Q: What surface does this minibinder cover on its target, the protein component of bacterial ribonuclease P?

The target: MPRQTRDERLRREERLRRKRDFETIAHEGIRRHTKNFLIIMRKNDRGFSRVGAVASKRLGGAVERNRVKRMMREFFRKNKDRLPPSTDYVIVGKKGAEDLPYDHVVDELSALLKLRGEDNQRSGSASL

The starting binder: EETLEELEEALIEAVSLLEAAMKAGAPPEEVREIAKKALAAFFDVILYYDENEDDEDDYPPEIDEAAAKLEKYLDEVFEGEESQ

This is the structural model for those sequences.
Amino acid sequence: MPRQTRDERLRREERLRRKRDFETIAHEGIRRHTKNFLIIMRKNDRGFSRVGAVASKRLGGAVERNRVKRMMREFFRKNKDRLPPSTDYVIVGKKGAEDLPYDHVVDELSALLKLRGEDNQRSGSASL
Amino acid sequence: EETLEELEEALIEAVSLLEAAMKAGAPPEEVREIAKKALAAFFDVILYYDENEDDEDDYPPEIDEAAAKLEKYLDEVFEGEESQ
Repeated sequence: MPRQTRDERLRREERLRRKRDFETIAHEGIRRHTKNFLIIMRKNDRGFSRVGAVASKRLGGAVERNRVKRMMREFFRKNKDRLPPSTDYVIVGKKGAEDLPYDHVVDELSALLKLRGEDNQRSGSASL
Repeated sequence: EETLEELEEALIEAVSLLEAAMKAGAPPEEVREIAKKALAAFFDVILYYDENEDDEDDYPPEIDEAAAKLEKYLDEVFEGEESQ
């Protein structure tokens, strides 16, 4: 494995871990879903974004669930500067996510979070 | 602090309520509120496992079934949800 850069590491304060925070986002967050993922988003006032990675027990055992959680956290780590700022994210891996390579996880989550919307916004003459 | 069994019982009950509301044709806003509560209960269970290293244990078939139903119902209940 290549070494992680310091700026791409997920800091402890960037992880959603408290029961209260998960309860709040479940009730107040905006949800988007794909075949393999559910993402819930809620603006916060912290000045930085946080991520909670959740894997359904239906994915399999601890090895499978931990692999999927690592991929979701790695996606967040590498893309957080491109995501809406000061926002809490919960990413739920659904059944089927255990079979995905990281590239497919990136593609699916990028589409869900609209990380390529910059190009659509820059050009008034571009096709949809 | 709640025990894992209490959290799991809350999840099962919340999913049962969601399923009953959907089956009864309850108003969509009511169904969505019940679904949000079921999702919160699901997170409580998952957070327990993340903090207490119970990932290696078998879990009761009722929990597996409840989680499967929740995943399915969340897609159905929020299918029409757009950015608000």

A: It covers a hydrophobic patch, including target F22, I40, V54, V90 and V92, bordered by lysines and arginines. The binder's second helix lies across the patch, while its third reaches target R31, R58 and K94. Every structure and binding outcome here is computed rather than measured.

Q: Weaker or stronger: the binder with S83M?

A: Neither, by prediction. In the binder's tail, serine only grazes target R32, whereas methionine rests against target I30. That peripheral contact seems to add little, so the start remains the working design.

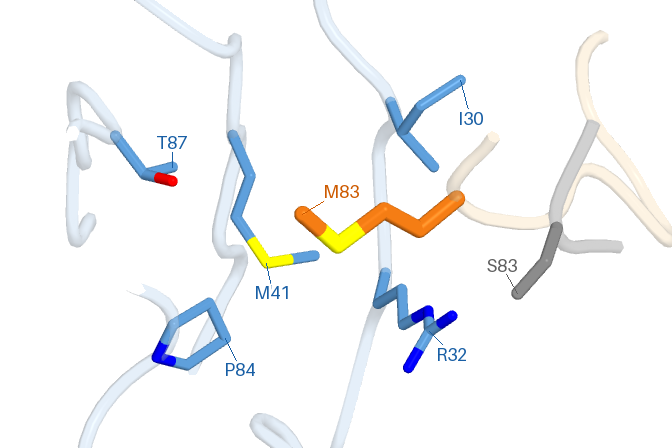
S83M near target I30 and R32, with the old side chain gray, the new orange and target residues blue. The close-ups each come from a single predicted structure, whose polar contacts are dashed; some don't hold up in repeat predictions, and the text doesn't count them.

Q: Tell me plainly whether D50Q helps or harms binding.

A: Neither, really, as modelled. This second-helix position trades a salt bridge with target K69 for a hydrogen bond to the target's A55 backbone, and the binder's D57 backbone gains one to target K57. These may offset each other, and D50 stays.

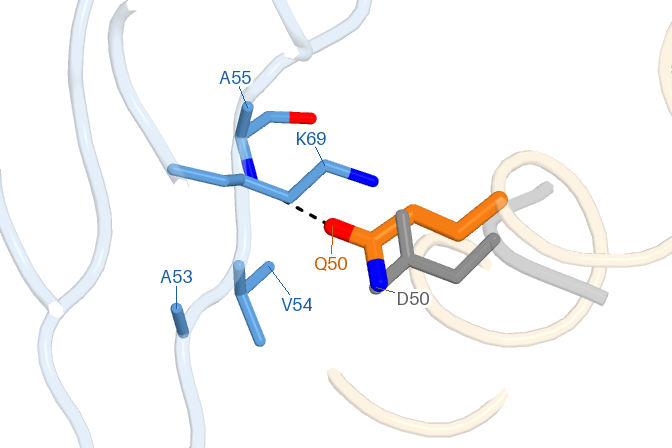
D50Q near target A55 and K69, with the old binder laid onto the new pose.

Q: Could L47M/E51G boost affinity?

A: No, predicted binding stays level. On the second helix, methionine lies against target K19 and F22 just as leucine does, and position 51 has no lasting contact either way. Neither substitution is kept.

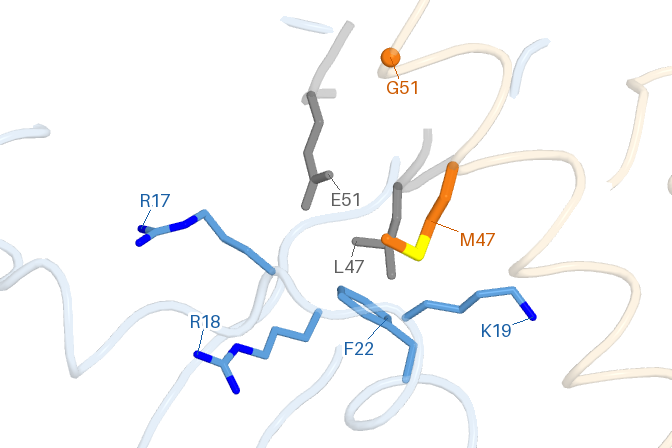
L47M/E51G near target K19 and F22.

Q: Would ordering A40V/E82N give me a better binder?

A: Yes, a better predicted binder, and it becomes the working design. Valine, like alanine, sits against target E23. At the end of the third helix, E82 has no steady partner, but asparagine nestles against target R32 and H33, hydrogen bonding to the histidine's backbone and side chain. Binder E81 and K36 also gain hydrogen bonds to the target backbone at R31 and H27, respectively. An amide plausibly suits this target strand, though neither substitution is tested alone.

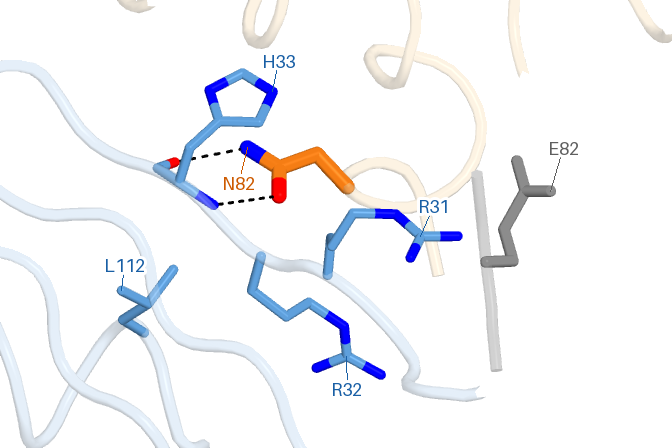
E82N near target R32 and H33, with the old binder laid onto the new pose.

Q: Is binding weaker or stronger with K36H?

A: Far weaker, by prediction. On the second helix, histidine still touches target H27 but swaps lysine's hydrogen bond to that backbone for one to target R31. Although a close pairing of positive charges is relieved, contacts with target A62, R58 and K94 disappear elsewhere, suggesting that the binder sits less well overall.

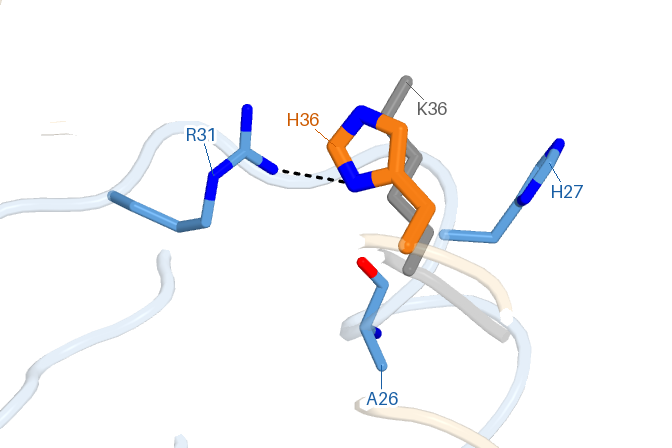
K36H near target H27 and R31.

Q: Does F43W/E79D help or harm?

A: It harms predicted binding greatly, leaving no reliable model of the complex. Binder F43 sits amid target F22, A26, I40, V54, V90 and V92, while binder E79 has no steady contact. Tryptophan may be too bulky for that pocket, but the pair does not isolate it.

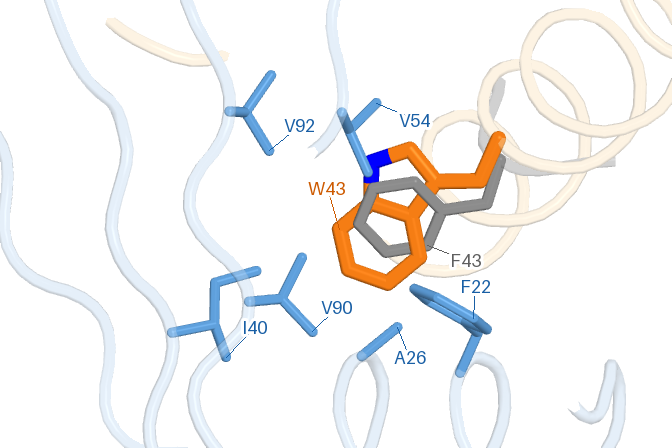
F43W among target F22, I40, V54, V90 and V92.

Q: Could E81K strengthen binding?

A: No, it is expected to reduce binding. On the third helix, E81 holds target R31 through a salt bridge and a hydrogen bond to its backbone. Lysine makes neither, and binder N82 loses its hydrogen bonds to target H33. A positive charge beside the arginine probably loosens this whole end.

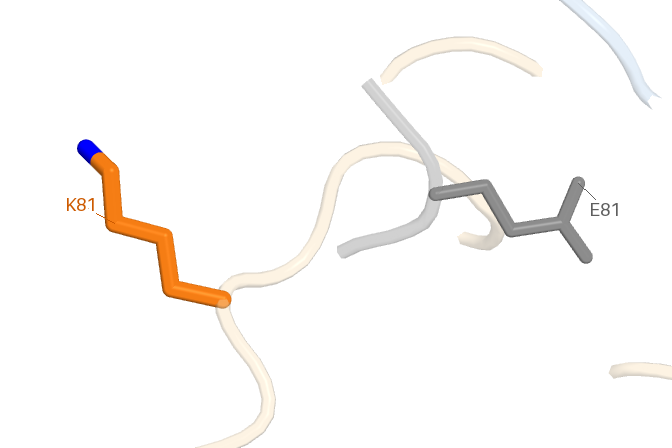
E81K, with the old binder laid onto the new pose and no target residue close enough to draw.

Q: Would L47M alone give me a better binder?

A: No, a worse one, as computed. Both side chains touch target F22, but binder F43 loses target A26 and binder D64 loses target R58. Flexible methionine may seat the helix differently. The earlier level result includes E51G and comes before A40V/E82N, so context may matter.

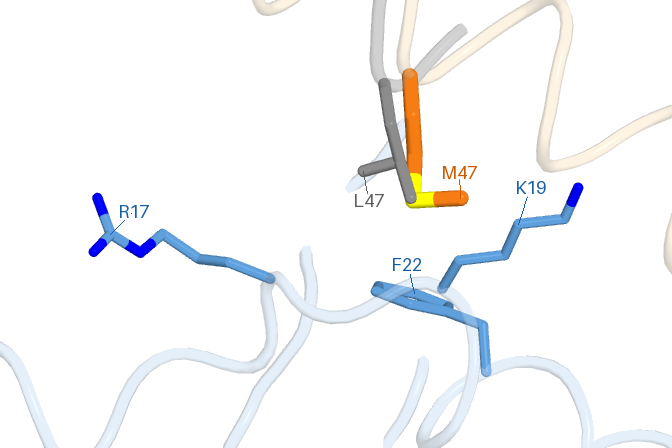
L47M near target K19 and F22.

Q: Weaker or stronger with E71W?

A: Weaker, in the model. From the third helix, E71 forms a salt bridge with target R58, hydrogen bonds to target S56 and leans on target K94. Tryptophan exchanges all this for contact with target V92, apparently a poor trade in such a basic neighborhood.

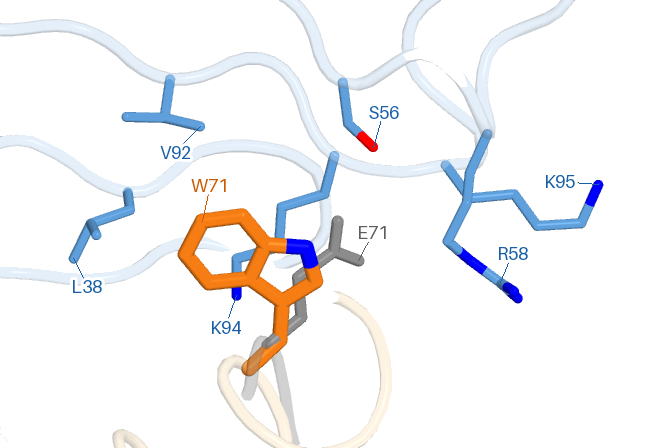
E71W near target S56, R58, V92 and K94.

Q: Tell me whether L47P/D58E helps or harms.

A: It harms predicted binding severely, and the binder cannot be placed with confidence. Beforehand, L47 rests on target F22, while D58, in a binder loop, only brushes target K57. Proline lacks the backbone hydrogen that a helix needs, making it the likelier culprit, though both positions change.

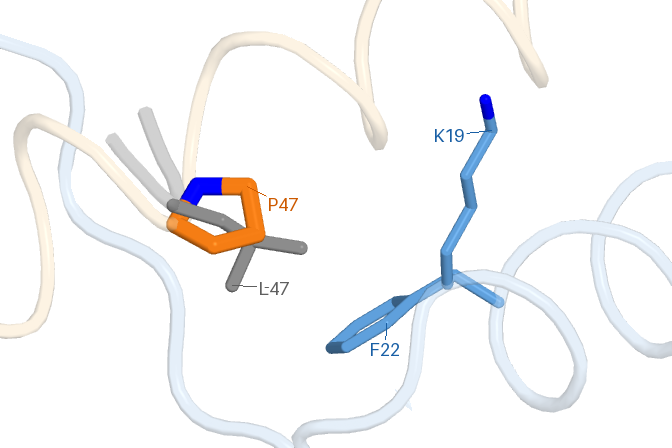
L47P near target K19 and F22.

Q: Could K36V raise affinity?

A: No, modelled binding stays about level, so K36 remains. Valine keeps contact with target H27, drops the hydrogen bond to its backbone and removes the positive charge near target R31. Elsewhere, hydrogen bonds form to target K95 and R32, and one to target H33 breaks. Lysine itself seems dispensable here.

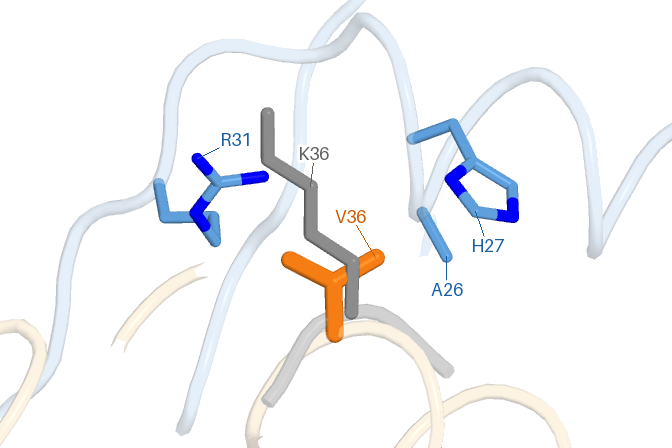
K36V near target H27 and R31.

Q: Would ordering L47S/A68W improve on what I have?

A: No, it is predicted to be far worse, with no dependable binding arrangement. Small, polar serine would cover target F22 less well than leucine, and tryptophan could crowd target R58 where alanine fits. Either or both could be responsible.

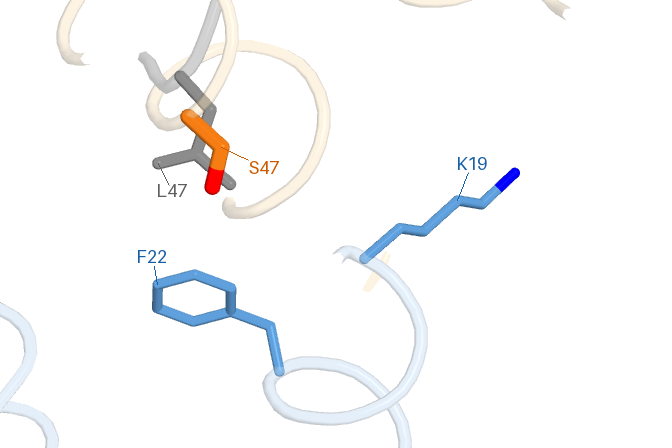
L47S near target K19 and F22.

Q: Does I46G/N82E make binding weaker or stronger?

A: Weaker, by prediction. Isoleucine packs against target V54, which glycine hardly reaches. Restoring glutamate at binder position 82 keeps contact with target R32 but forfeits the hydrogen bonds to target H33. New polar links to target K57 and R73 apparently fail to compensate, and the two substitutions' shares remain unknown.

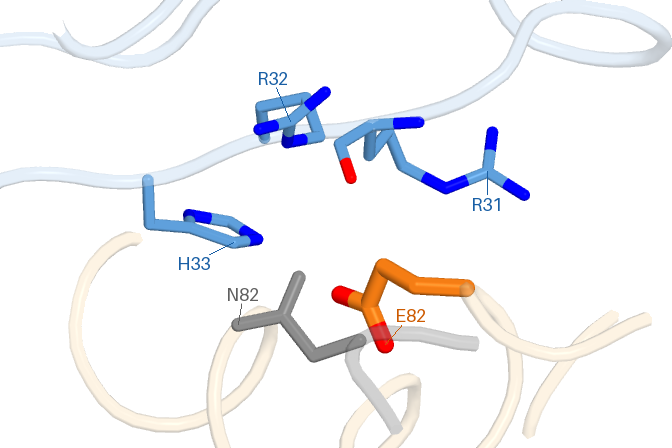
N82E near target R32 and H33, with the old binder laid onto the new pose.

Q: Is E81R a help or a harm?

A: A harm, as modelled. Arginine loses glutamate's hold on target R31, and binder N82 lets go of target H33, though the tail picks up target I30. Lysine behaves similarly, which supports charge repulsion as the explanation.

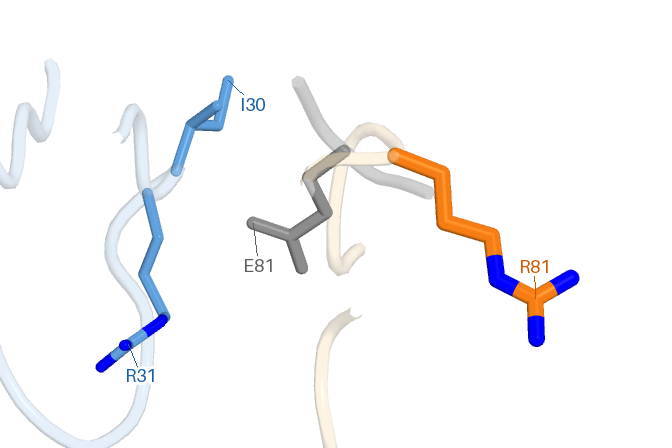
E81R near target I30 and R31.

Q: Could L47V/E81L boost binding?

A: No, predicted binding falls sharply, and the binder's placement becomes uncertain. Valine is shorter than the leucine touching target F22 and less suited to helices, while leucine at binder position 81 cannot form a salt bridge with target R31. Both losses may contribute.

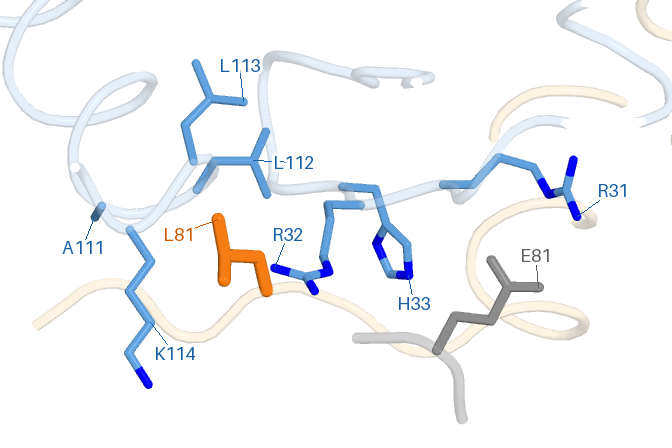
E81L near target R31, R32 and H33, with the variant laid onto the earlier design's pose.

Q: Would E33D/L47F give me a better binder?

A: Yes, by prediction, and both substitutions join the working design. Leucine contacts target F22, whereas phenylalanine spans target K19, F22 and V54. Binder position 33 only skims target H27 with either acid. The ring plausibly fills the hydrophobic patch better, though its effect is not isolated. The gain comes despite binder E81 losing its salt bridge and binder K36 its hydrogen bond.

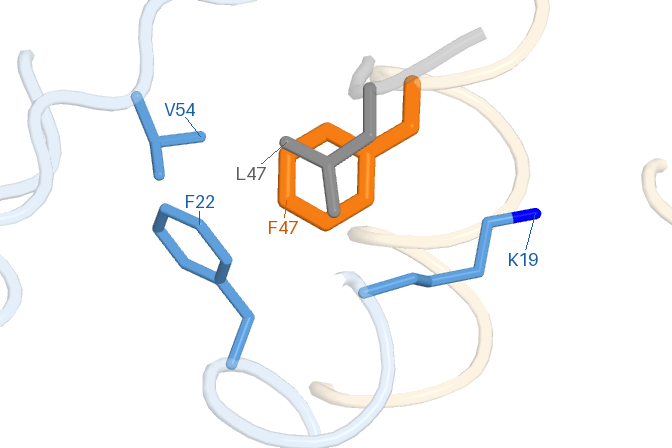
L47F near target K19, F22 and V54.

Q: Weaker or stronger: E71R/Q84R?

A: Much weaker, as computed, with no trustworthy pose. Arginine replaces the glutamate that pairs with target R58 beside target K94, probably turning attraction into repulsion. The binder's terminal Q84 makes only glancing contacts, including target R32, but its substitution could contribute too.

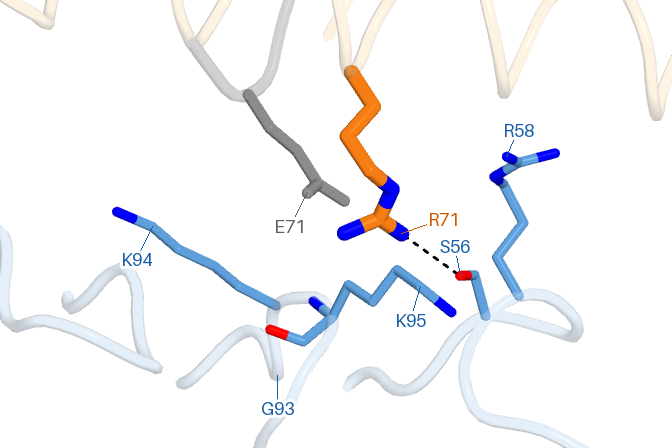
E71R near target R58, K94 and K95.

Q: Plainly, does L39Q help or harm?

A: It helps predicted binding and is carried forward. On the second helix, leucine lies against target A26 and L38, while glutamine instead hydrogen bonds to target R31. Binder K36 also regains its bond to the target's H27 backbone. The position borders the hydrophobic patch, where a polar partner for arginine seems worth more than leucine's packing.

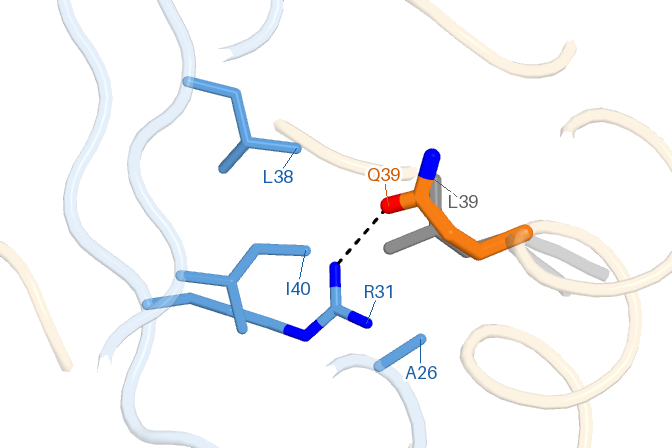
L39Q near target A26, R31 and L38.

Q: Which design comes out best overall?

A: The one carrying E33D/L39Q/A40V/L47F/E82N, predicted to bind far better than the start, with a confidently modelled interface.

Its sequence: EETLEELEEALIEAVSLLEAAMKAGAPPEEVRDIAKKAQVAFFDVIFYYDENEDDEDDYPPEIDEAAAKLEKYLDEVFEGENSQ

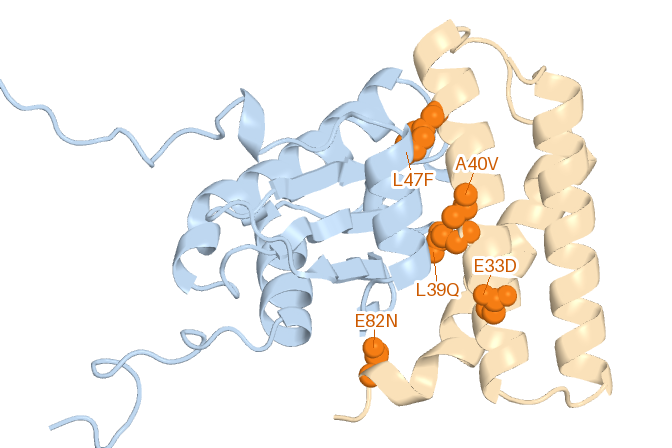
The final complex, with the target pale blue, the binder pale orange and side chains that differ from the start as orange spheres.

Q: What does this target want from a binder?

A: The predictions favor a hydrophobic center, with binder F43, I46 and F47 together covering target F22, V54, V90 and V92. Around it they favor acids facing the basic rim: binder E71 at target R58, alongside salt bridges from binder D50, D55, D64 and D75. Along the target's R31 to H33 strand, they favor hydrogen bonding from binder Q39, E81 and N82.

On the binder, they argue against positive charge at 81, tryptophan at 71 and histidine at 36, although valine at 36 is tolerated. Paired substitutions warn, less conclusively, against tryptophan at 43 or 68, glycine at 46, arginine at 71, and small or helix-breaking residues at 47.